Researcher: A phenylalanine, paired with another near the target's N terminus, stands out at this site. The target is a periplasmic heavy metal sensor from Chitinophagaceae, or possibly one domain of it, and the binder is a nanobody.

Target: MGFFQKLLGGNKGGGKMADLLQTLITDLNLDQNQVAKLKEAFQSFKQQRQSIKSTGGDRSQIQQARAQMTQQMMGFLNDQQKQIFAANAAKYDGILHQE

Starting nanobody: QVQLQESGGGLVQAGGSLRLSCAASGNTKAILAMGWYRQAPGKEREFVAGILARYTSYADSVKGRFTISRDNAKNTVYLQMNSLKPEDTAVYYCAAYASSERRYYWGQGTQVTVSS

Modelled complex:
């Protein structure tokens, strides 16, 4: 149990979402308000994913929920951060698909 | 490997201030995040403050009194401790997380004693 688990809140241990959160904070140099909004977007995605799985939903619905999370992020990133995010999109997708 | 060296601890009266420093050496480019933990006698080590890029986080017990900051050019993290209370008495440990190694590094600790 380490420093990042205290920073990120939520689930214990290192998950794909925690890895992505750490990477985005660093790559985009997020401020306190942006980190709070990113955590909210991650939590909303987690809840949607659980609901989709519990109702027998498919991969397409999970991919749509991920797209919604990305759209939420675009609402609080500045233009430079958006450019960095777009340039590294494959890296961020790779973190989420490592399992 | 990464080595961490704390300094700045000591004895201070309640209401006083101290500034802790933690200098990192070795493979410092691997360090993603740094922070401070503390351990009072007979208690578990607890999180105090952490910094990742410009994002900071604090334990509730120190919010508003402690400020963490980082000087990347010096590979050094600081903990400014204001309005100190006797319950802040502990050994303060610097910690660093190296993401490429997926490893935590710890300093040897520096004693902070707050007298009433």

Modeller: Every verdict on binding comes from a computed interface, so neither structures nor outcomes are measured. Numbering runs sequentially along each chain, with no antibody scheme. Each variant is compared with the reference, the best design so far.

Researcher: Binder L52, in CDR2, rests against target F4, L7, Q22 and I25. Would L52R make predicted binding worse or better?

Modeller: Far worse, with no reliable binding pose. A long, charged side chain probably fits poorly in this largely hydrophobic patch.

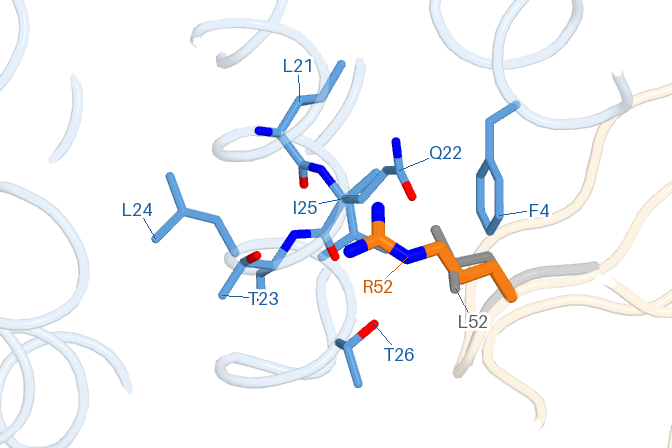
L52R is laid onto the earlier pose near target F4, Q22 and I25, with the old side chain gray, the new one orange and target residues blue. Dashes in these pictures mark polar contacts in a single prediction; some don't hold up in repeat predictions, and the text doesn't count them.

Researcher: Binder A33, in CDR1, touches target F3 and F4. Is A33V predicted to strengthen or weaken binding?

Modeller: To weaken it greatly, leaving the placement uncertain. Valine is hydrophobic too, but there may be no room for its branch beside those rings.

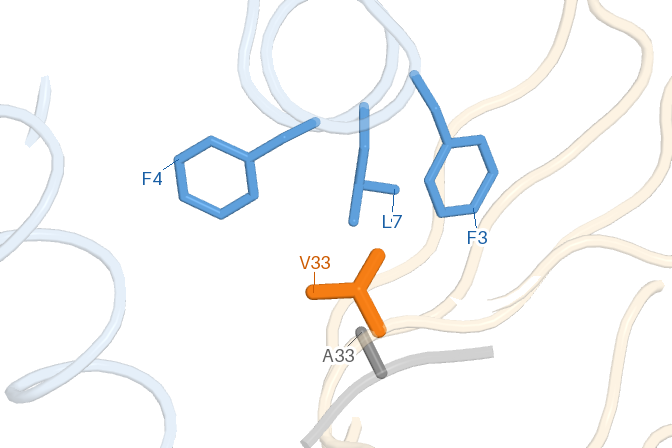
A33V is shown with target F3, F4 and L7.

Researcher: Binder A53, in CDR2, only grazes target I25, T26 and N29. Is A53R likely to hurt the interaction?

Modeller: No, it should help, and it becomes the reference. R53 hydrogen bonds to the backbone of target T26, and binder Y55 gains contact with target I25. A long polar side chain seems to reach surface that alanine cannot.

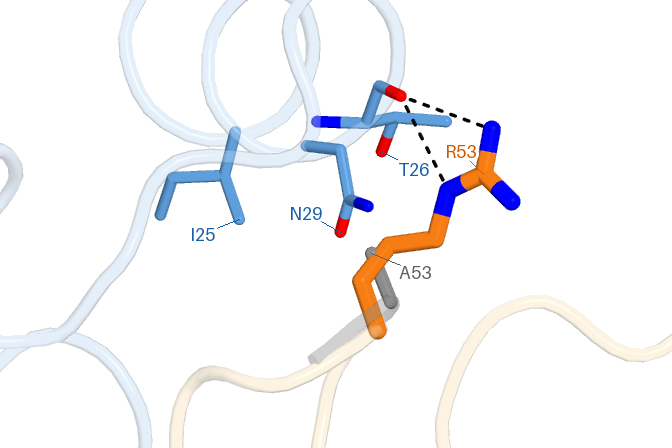
A53R is shown with target I25, T26 and N29.

Researcher: Binder R53 now has that bond to target T26. Is R53K expected to increase affinity?

Modeller: No, little change is expected, so R53 stays. Lysine lies against target N29 instead. The particular hydrogen bond therefore looks dispensable, and the length or positive charge both residues share may matter more.

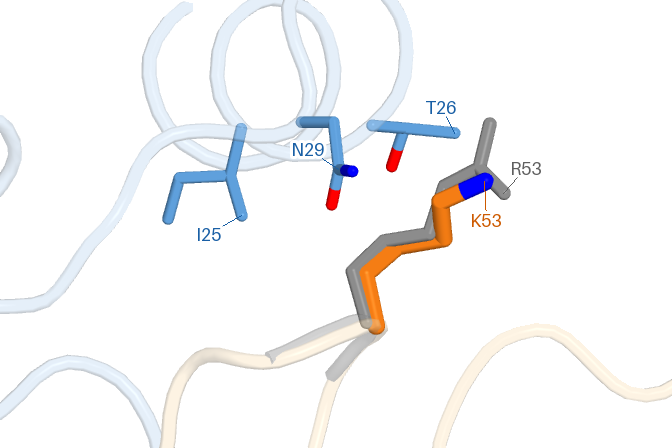
R53K is shown with target I25, T26 and N29.

Researcher: Binder L32, in CDR1, contacts target Q22 and T26, while Y104, in CDR3, contacts target F3. Does L32G+Y104E leave predicted binding intact?

Modeller: Yes, and it improves it, so both substitutions join the reference. G32 has no lasting contact, and E104 merely brushes target M1, G2 and F3. These thinner contacts don't explain the gain, and neither substitution can be credited alone.

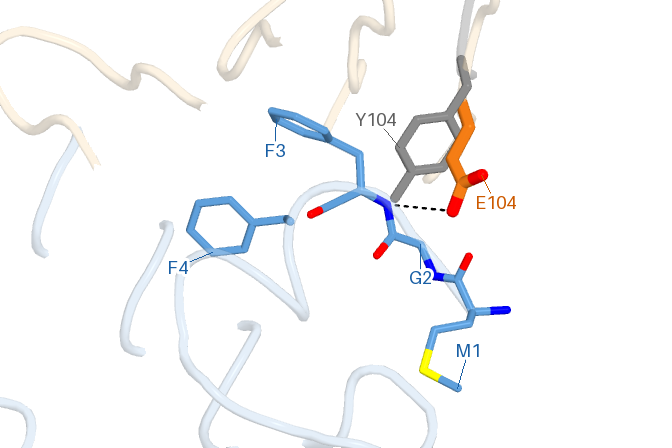
Y104E is shown with target M1, G2, F3 and F4.

Researcher: Binder L52 now touches target Q22 and I25. Its CDR2 neighbor Y55 sits against target I25, Q32 and V35, and hydrogen bonds to K39 and the L7 backbone. Would L52I+Y55R be worse or better in the model?

Modeller: Much worse, and no dependable complex emerges. Isoleucine moves a branch closer to the backbone, while arginine replaces a ring with a charge. Either could disrupt the fit.

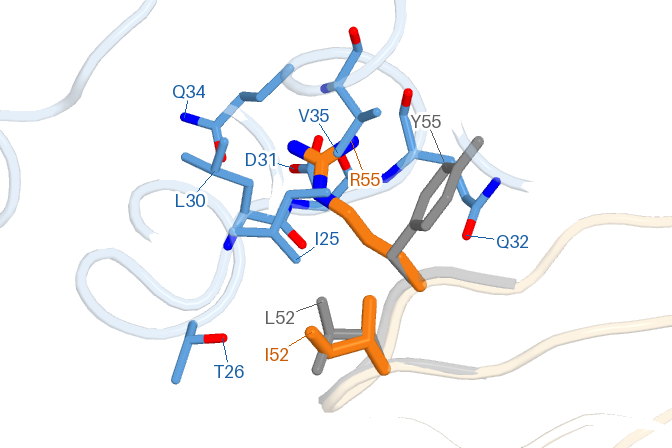
L52I+Y55R is laid onto the earlier pose near target I25, T26, Q32 and V35.

Researcher: Binder R54, in CDR2, lies along the target loop of N29, L30 and D31, bonding to the N29 backbone. S99, in CDR3, hydrogen bonds to target Q22. Is R54Q+S99N predicted to strengthen or weaken binding?

Modeller: To weaken it. Yet Q54 keeps the loop contacts and adds a hydrogen bond to N29, and N99 still bonds to Q22, so the contacts don't account for the decline. Losing a positive charge near target D31 might contribute, though the two substitutions aren't separated.

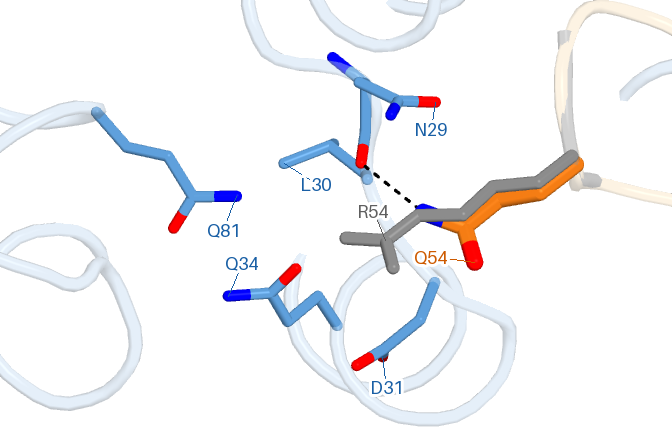
R54Q is shown with target N29, L30 and D31.

Researcher: Binder A33 adjoins target F3 and F4, and R102, in CDR3, forms a salt bridge with target D19. Is A33L+R102S likely to hurt?

Modeller: Yes, it likely hurts badly, and the nanobody has no convincing placement. Leucine may crowd the rings, as valine seems to, but the acidic D19 also loses its partner, so the cause is unresolved.

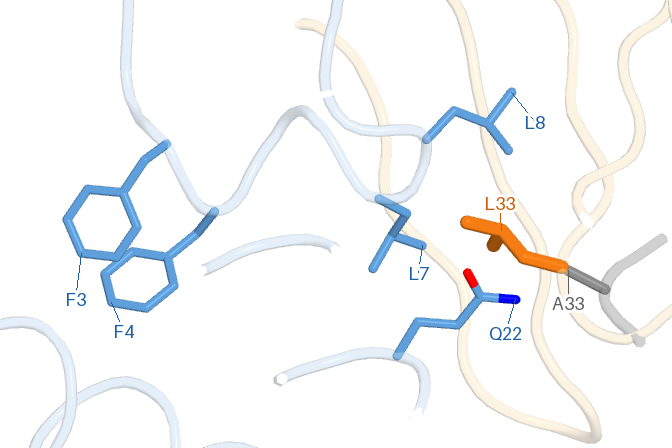
A33L is shown with target F3, F4, L7, L8 and Q22.

Researcher: Binder G50, in CDR2, lightly touches target F3 and L7, and R54 follows the target's N29 loop. Is G50S+R54N expected to increase affinity?

Modeller: No, a large decrease is expected. S50 just skims L7, and N54 has only a hydrogen bond to N29, losing L30 and D31. Asparagine may be too short to cover the loop, and serine may intrude where glycine leaves space.

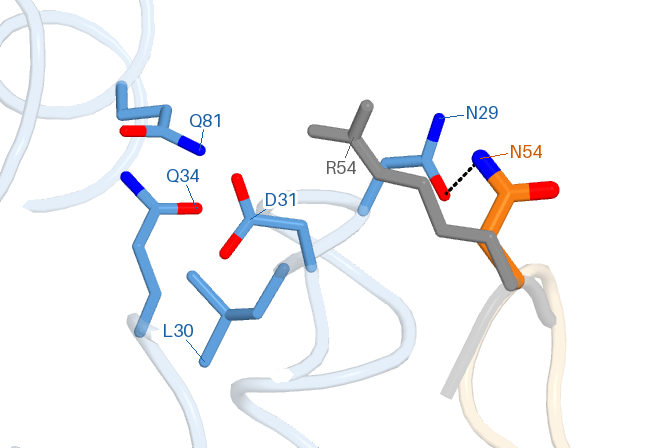
R54N is shown with target N29, L30 and D31.

Researcher: Binder Y55 spans target I25, Q32 and V35, with hydrogen bonds to K39 and the L7 backbone. Does Y55V leave modelled binding intact?

Modeller: No, it impairs it. Valine retains only V35. New hydrogen bonds, from binder R54 to the target L30 backbone and from binder Y97 to target D19, don't compensate. Tyrosine probably suits this spot because its ring covers nonpolar surface while its hydroxyl reaches polar partners.

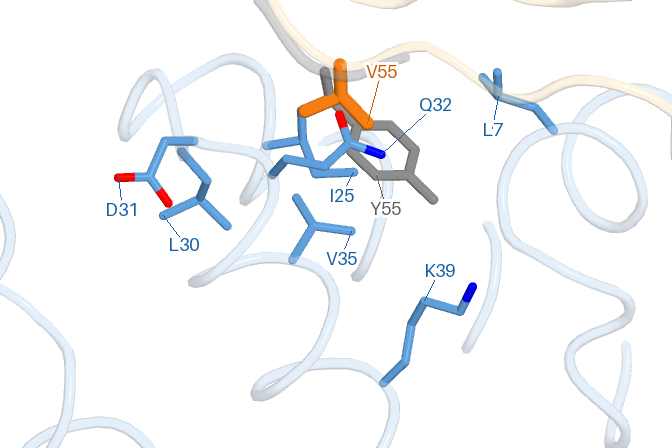
Y55V is shown with target L7, I25, Q32, V35 and K39.

Researcher: Binder R54 covers target N29 to D31, and Y55 reaches target L7, I25, Q32, V35 and K39. Would R54Y+Y55F make predicted binding worse or better?

Modeller: Far worse, without a trustworthy pose. Position 54 trades its charge for a rigid ring, and position 55 loses its hydroxyl. Both are plausible causes, so this doesn't show what the hydroxyl alone is worth.

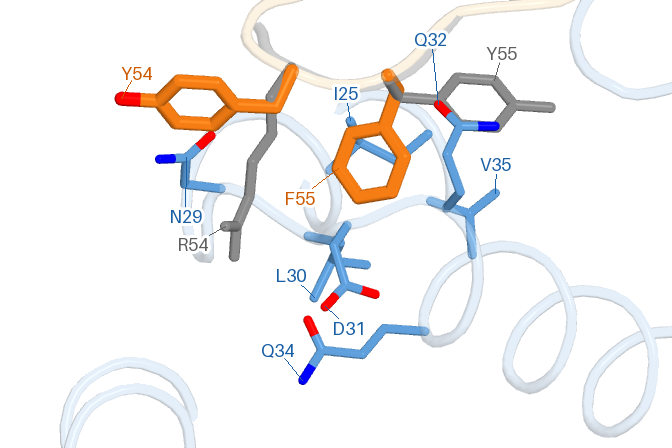
R54Y+Y55F is laid onto the earlier pose near target I25, N29, D31, Q32 and V35.

Researcher: Binder I51, in CDR2, has only marginal contact with target F3 and L7. Is I51F predicted to strengthen or weaken binding?

Modeller: To weaken it sharply, with no well-defined complex. Such faint contacts don't explain that. This position usually points into a nanobody's core, so a bulky ring might distort CDR2 from behind.

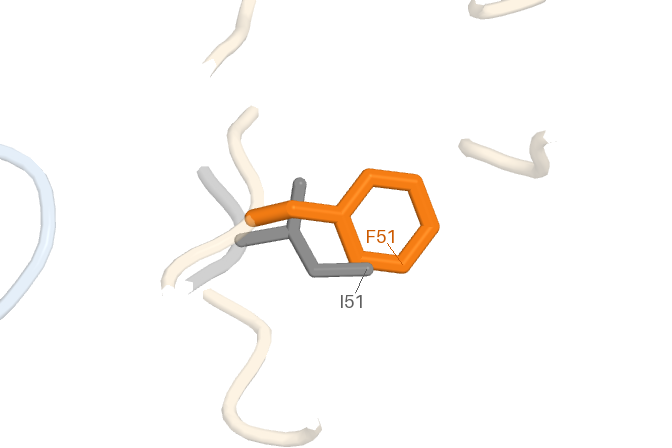
I51F is shown with no target residue close enough to draw.

Researcher: Binder Y55 again contacts target I25, Q32 and V35 and bonds to L7 and K39. Is Y55R by itself likely to hurt?

Modeller: Yes, it likely hurts severely, and the pose becomes unreliable. Arginine may be poorly accommodated among nonpolar side chains and near the positive K39. This substitution is enough to account for the L52I+Y55R result, leaving the effect of L52I unknown.

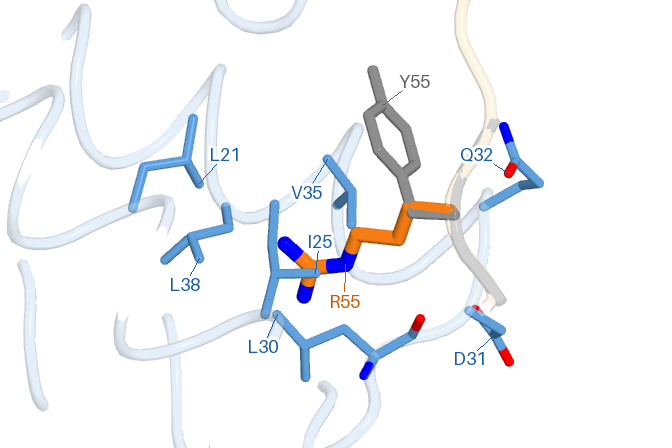
Y55R is laid onto the earlier pose near target I25, L30, Q32 and V35.

Researcher: Binder R54 bonds to the target N29 backbone and runs past L30 and D31. Is R54V expected to increase affinity?

Modeller: No, a decrease is expected. Valine touches only N29 and makes no hydrogen bond. With this position changed alone, arginine itself appears to matter, perhaps for both reach and charge, since the glutamine variant keeps the contacts and still declines.

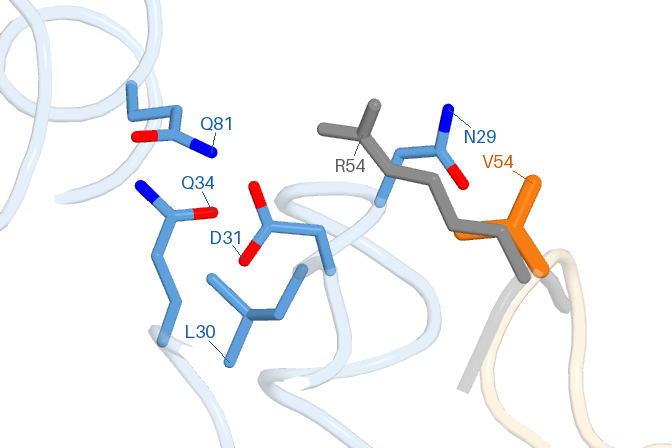
R54V is shown with target N29, L30 and D31.

Researcher: In the binder's CDR3, Y97 rests against target F4 and Q22, and E104 brushes target M1, G2 and F3. Does Y97R+E104S leave predicted binding intact?

Modeller: Yes, and it improves it, making this the reference. The pose shifts, with R97 against target L7 and S104 hydrogen bonding to the backbone of target L7 and L8. In the binder's framework, Y37 exchanges target F3 for L8, and F47 exchanges target K6 for F4 and Q5. The target's N-terminal segment may sit better this way, though the gain belongs to the pair.

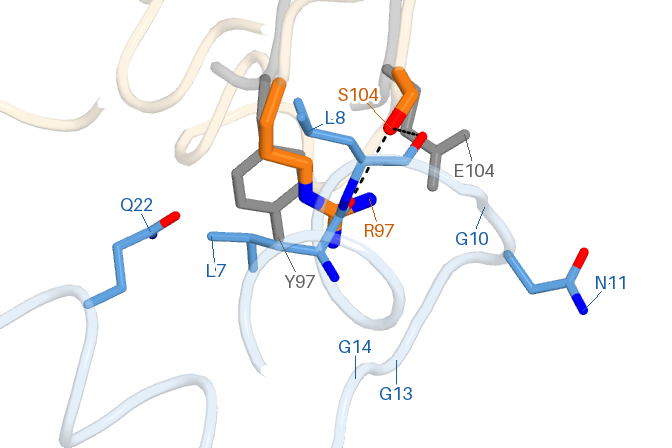
Y97R+E104S is shown with target L7, L8, G10, N11 and Q22.

Researcher: Binder Y55 now contacts target F3, F4, I25, Q32 and V35 and bonds to K39. A98, in CDR3, has no persistent contact. Would Y55V+A98S be worse or better in the model?

Modeller: Worse. V55 keeps F4, Q32 and V35 but loses F3, I25 and K39, while S98 remains unengaged. Binder Y37 and R54 gain hydrogen bonds to the backbone of target Q5 and L30, respectively, and binder R97 meets target Q22, without making up the loss. The earlier Y55V result suggests valine is the cause, though A98S may contribute.

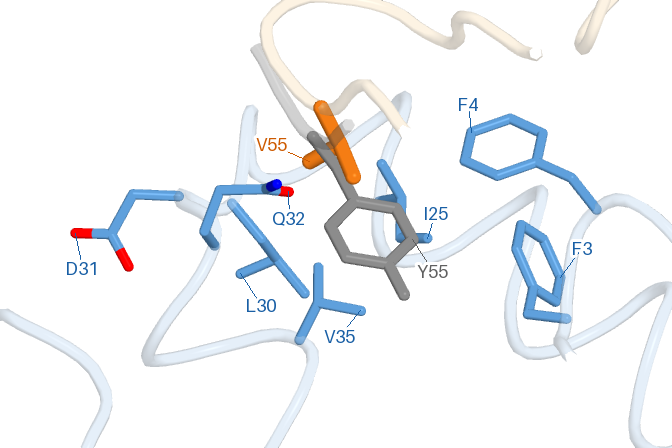
Y55V is shown with target F3, F4, I25, Q32 and V35.

Researcher: Which design comes out best overall?

Modeller: The one carrying L32G+A53R+Y97R+Y104S relative to the start. Its predicted binding is far better than the starting nanobody's, and its interface is modelled with confidence.

Final nanobody: QVQLQESGGGLVQAGGSLRLSCAASGNTKAIGAMGWYRQAPGKEREFVAGILRRYTSYADSVKGRFTISRDNAKNTVYLQMNSLKPEDTAVYYCAARASSERRSYWGQGTQVTVSS

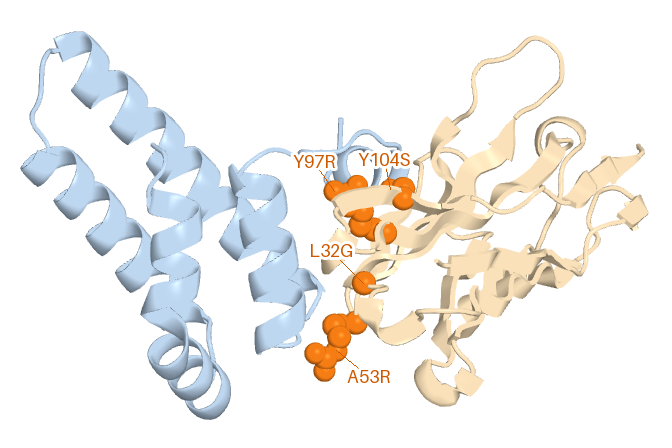
The whole final complex shows the target in pale blue and the binder in pale orange, with side chains that differ from the start as orange spheres.

Researcher: What does this target want from a binder?

Modeller: The predictions favor an interface centered on CDR2. Binder leucine 52 and tyrosine 55 cover the hydrophobic patch of target F3, F4 and I25, with the tyrosine also reaching V35 and K39. Long, positive side chains suit the adjoining polar edge: arginine or lysine at binder 53 near target T26 and N29, and arginine at 54 along the loop to D31. Binder 33 does best as a small alanine beside target F4.

In CDR3, they favor arginine 97 together with serine 104 at target L7 and L8, while framework Y37 and F47 flank the same target segment. Binder S99 and R102 supply polar contacts to target Q22 and D19, although neither is changed alone. The predictions argue against arginine at binder 52 or 55, extra bulk at 33 or 51, and short valine at 54 or 55, even when new hydrogen bonds appear elsewhere.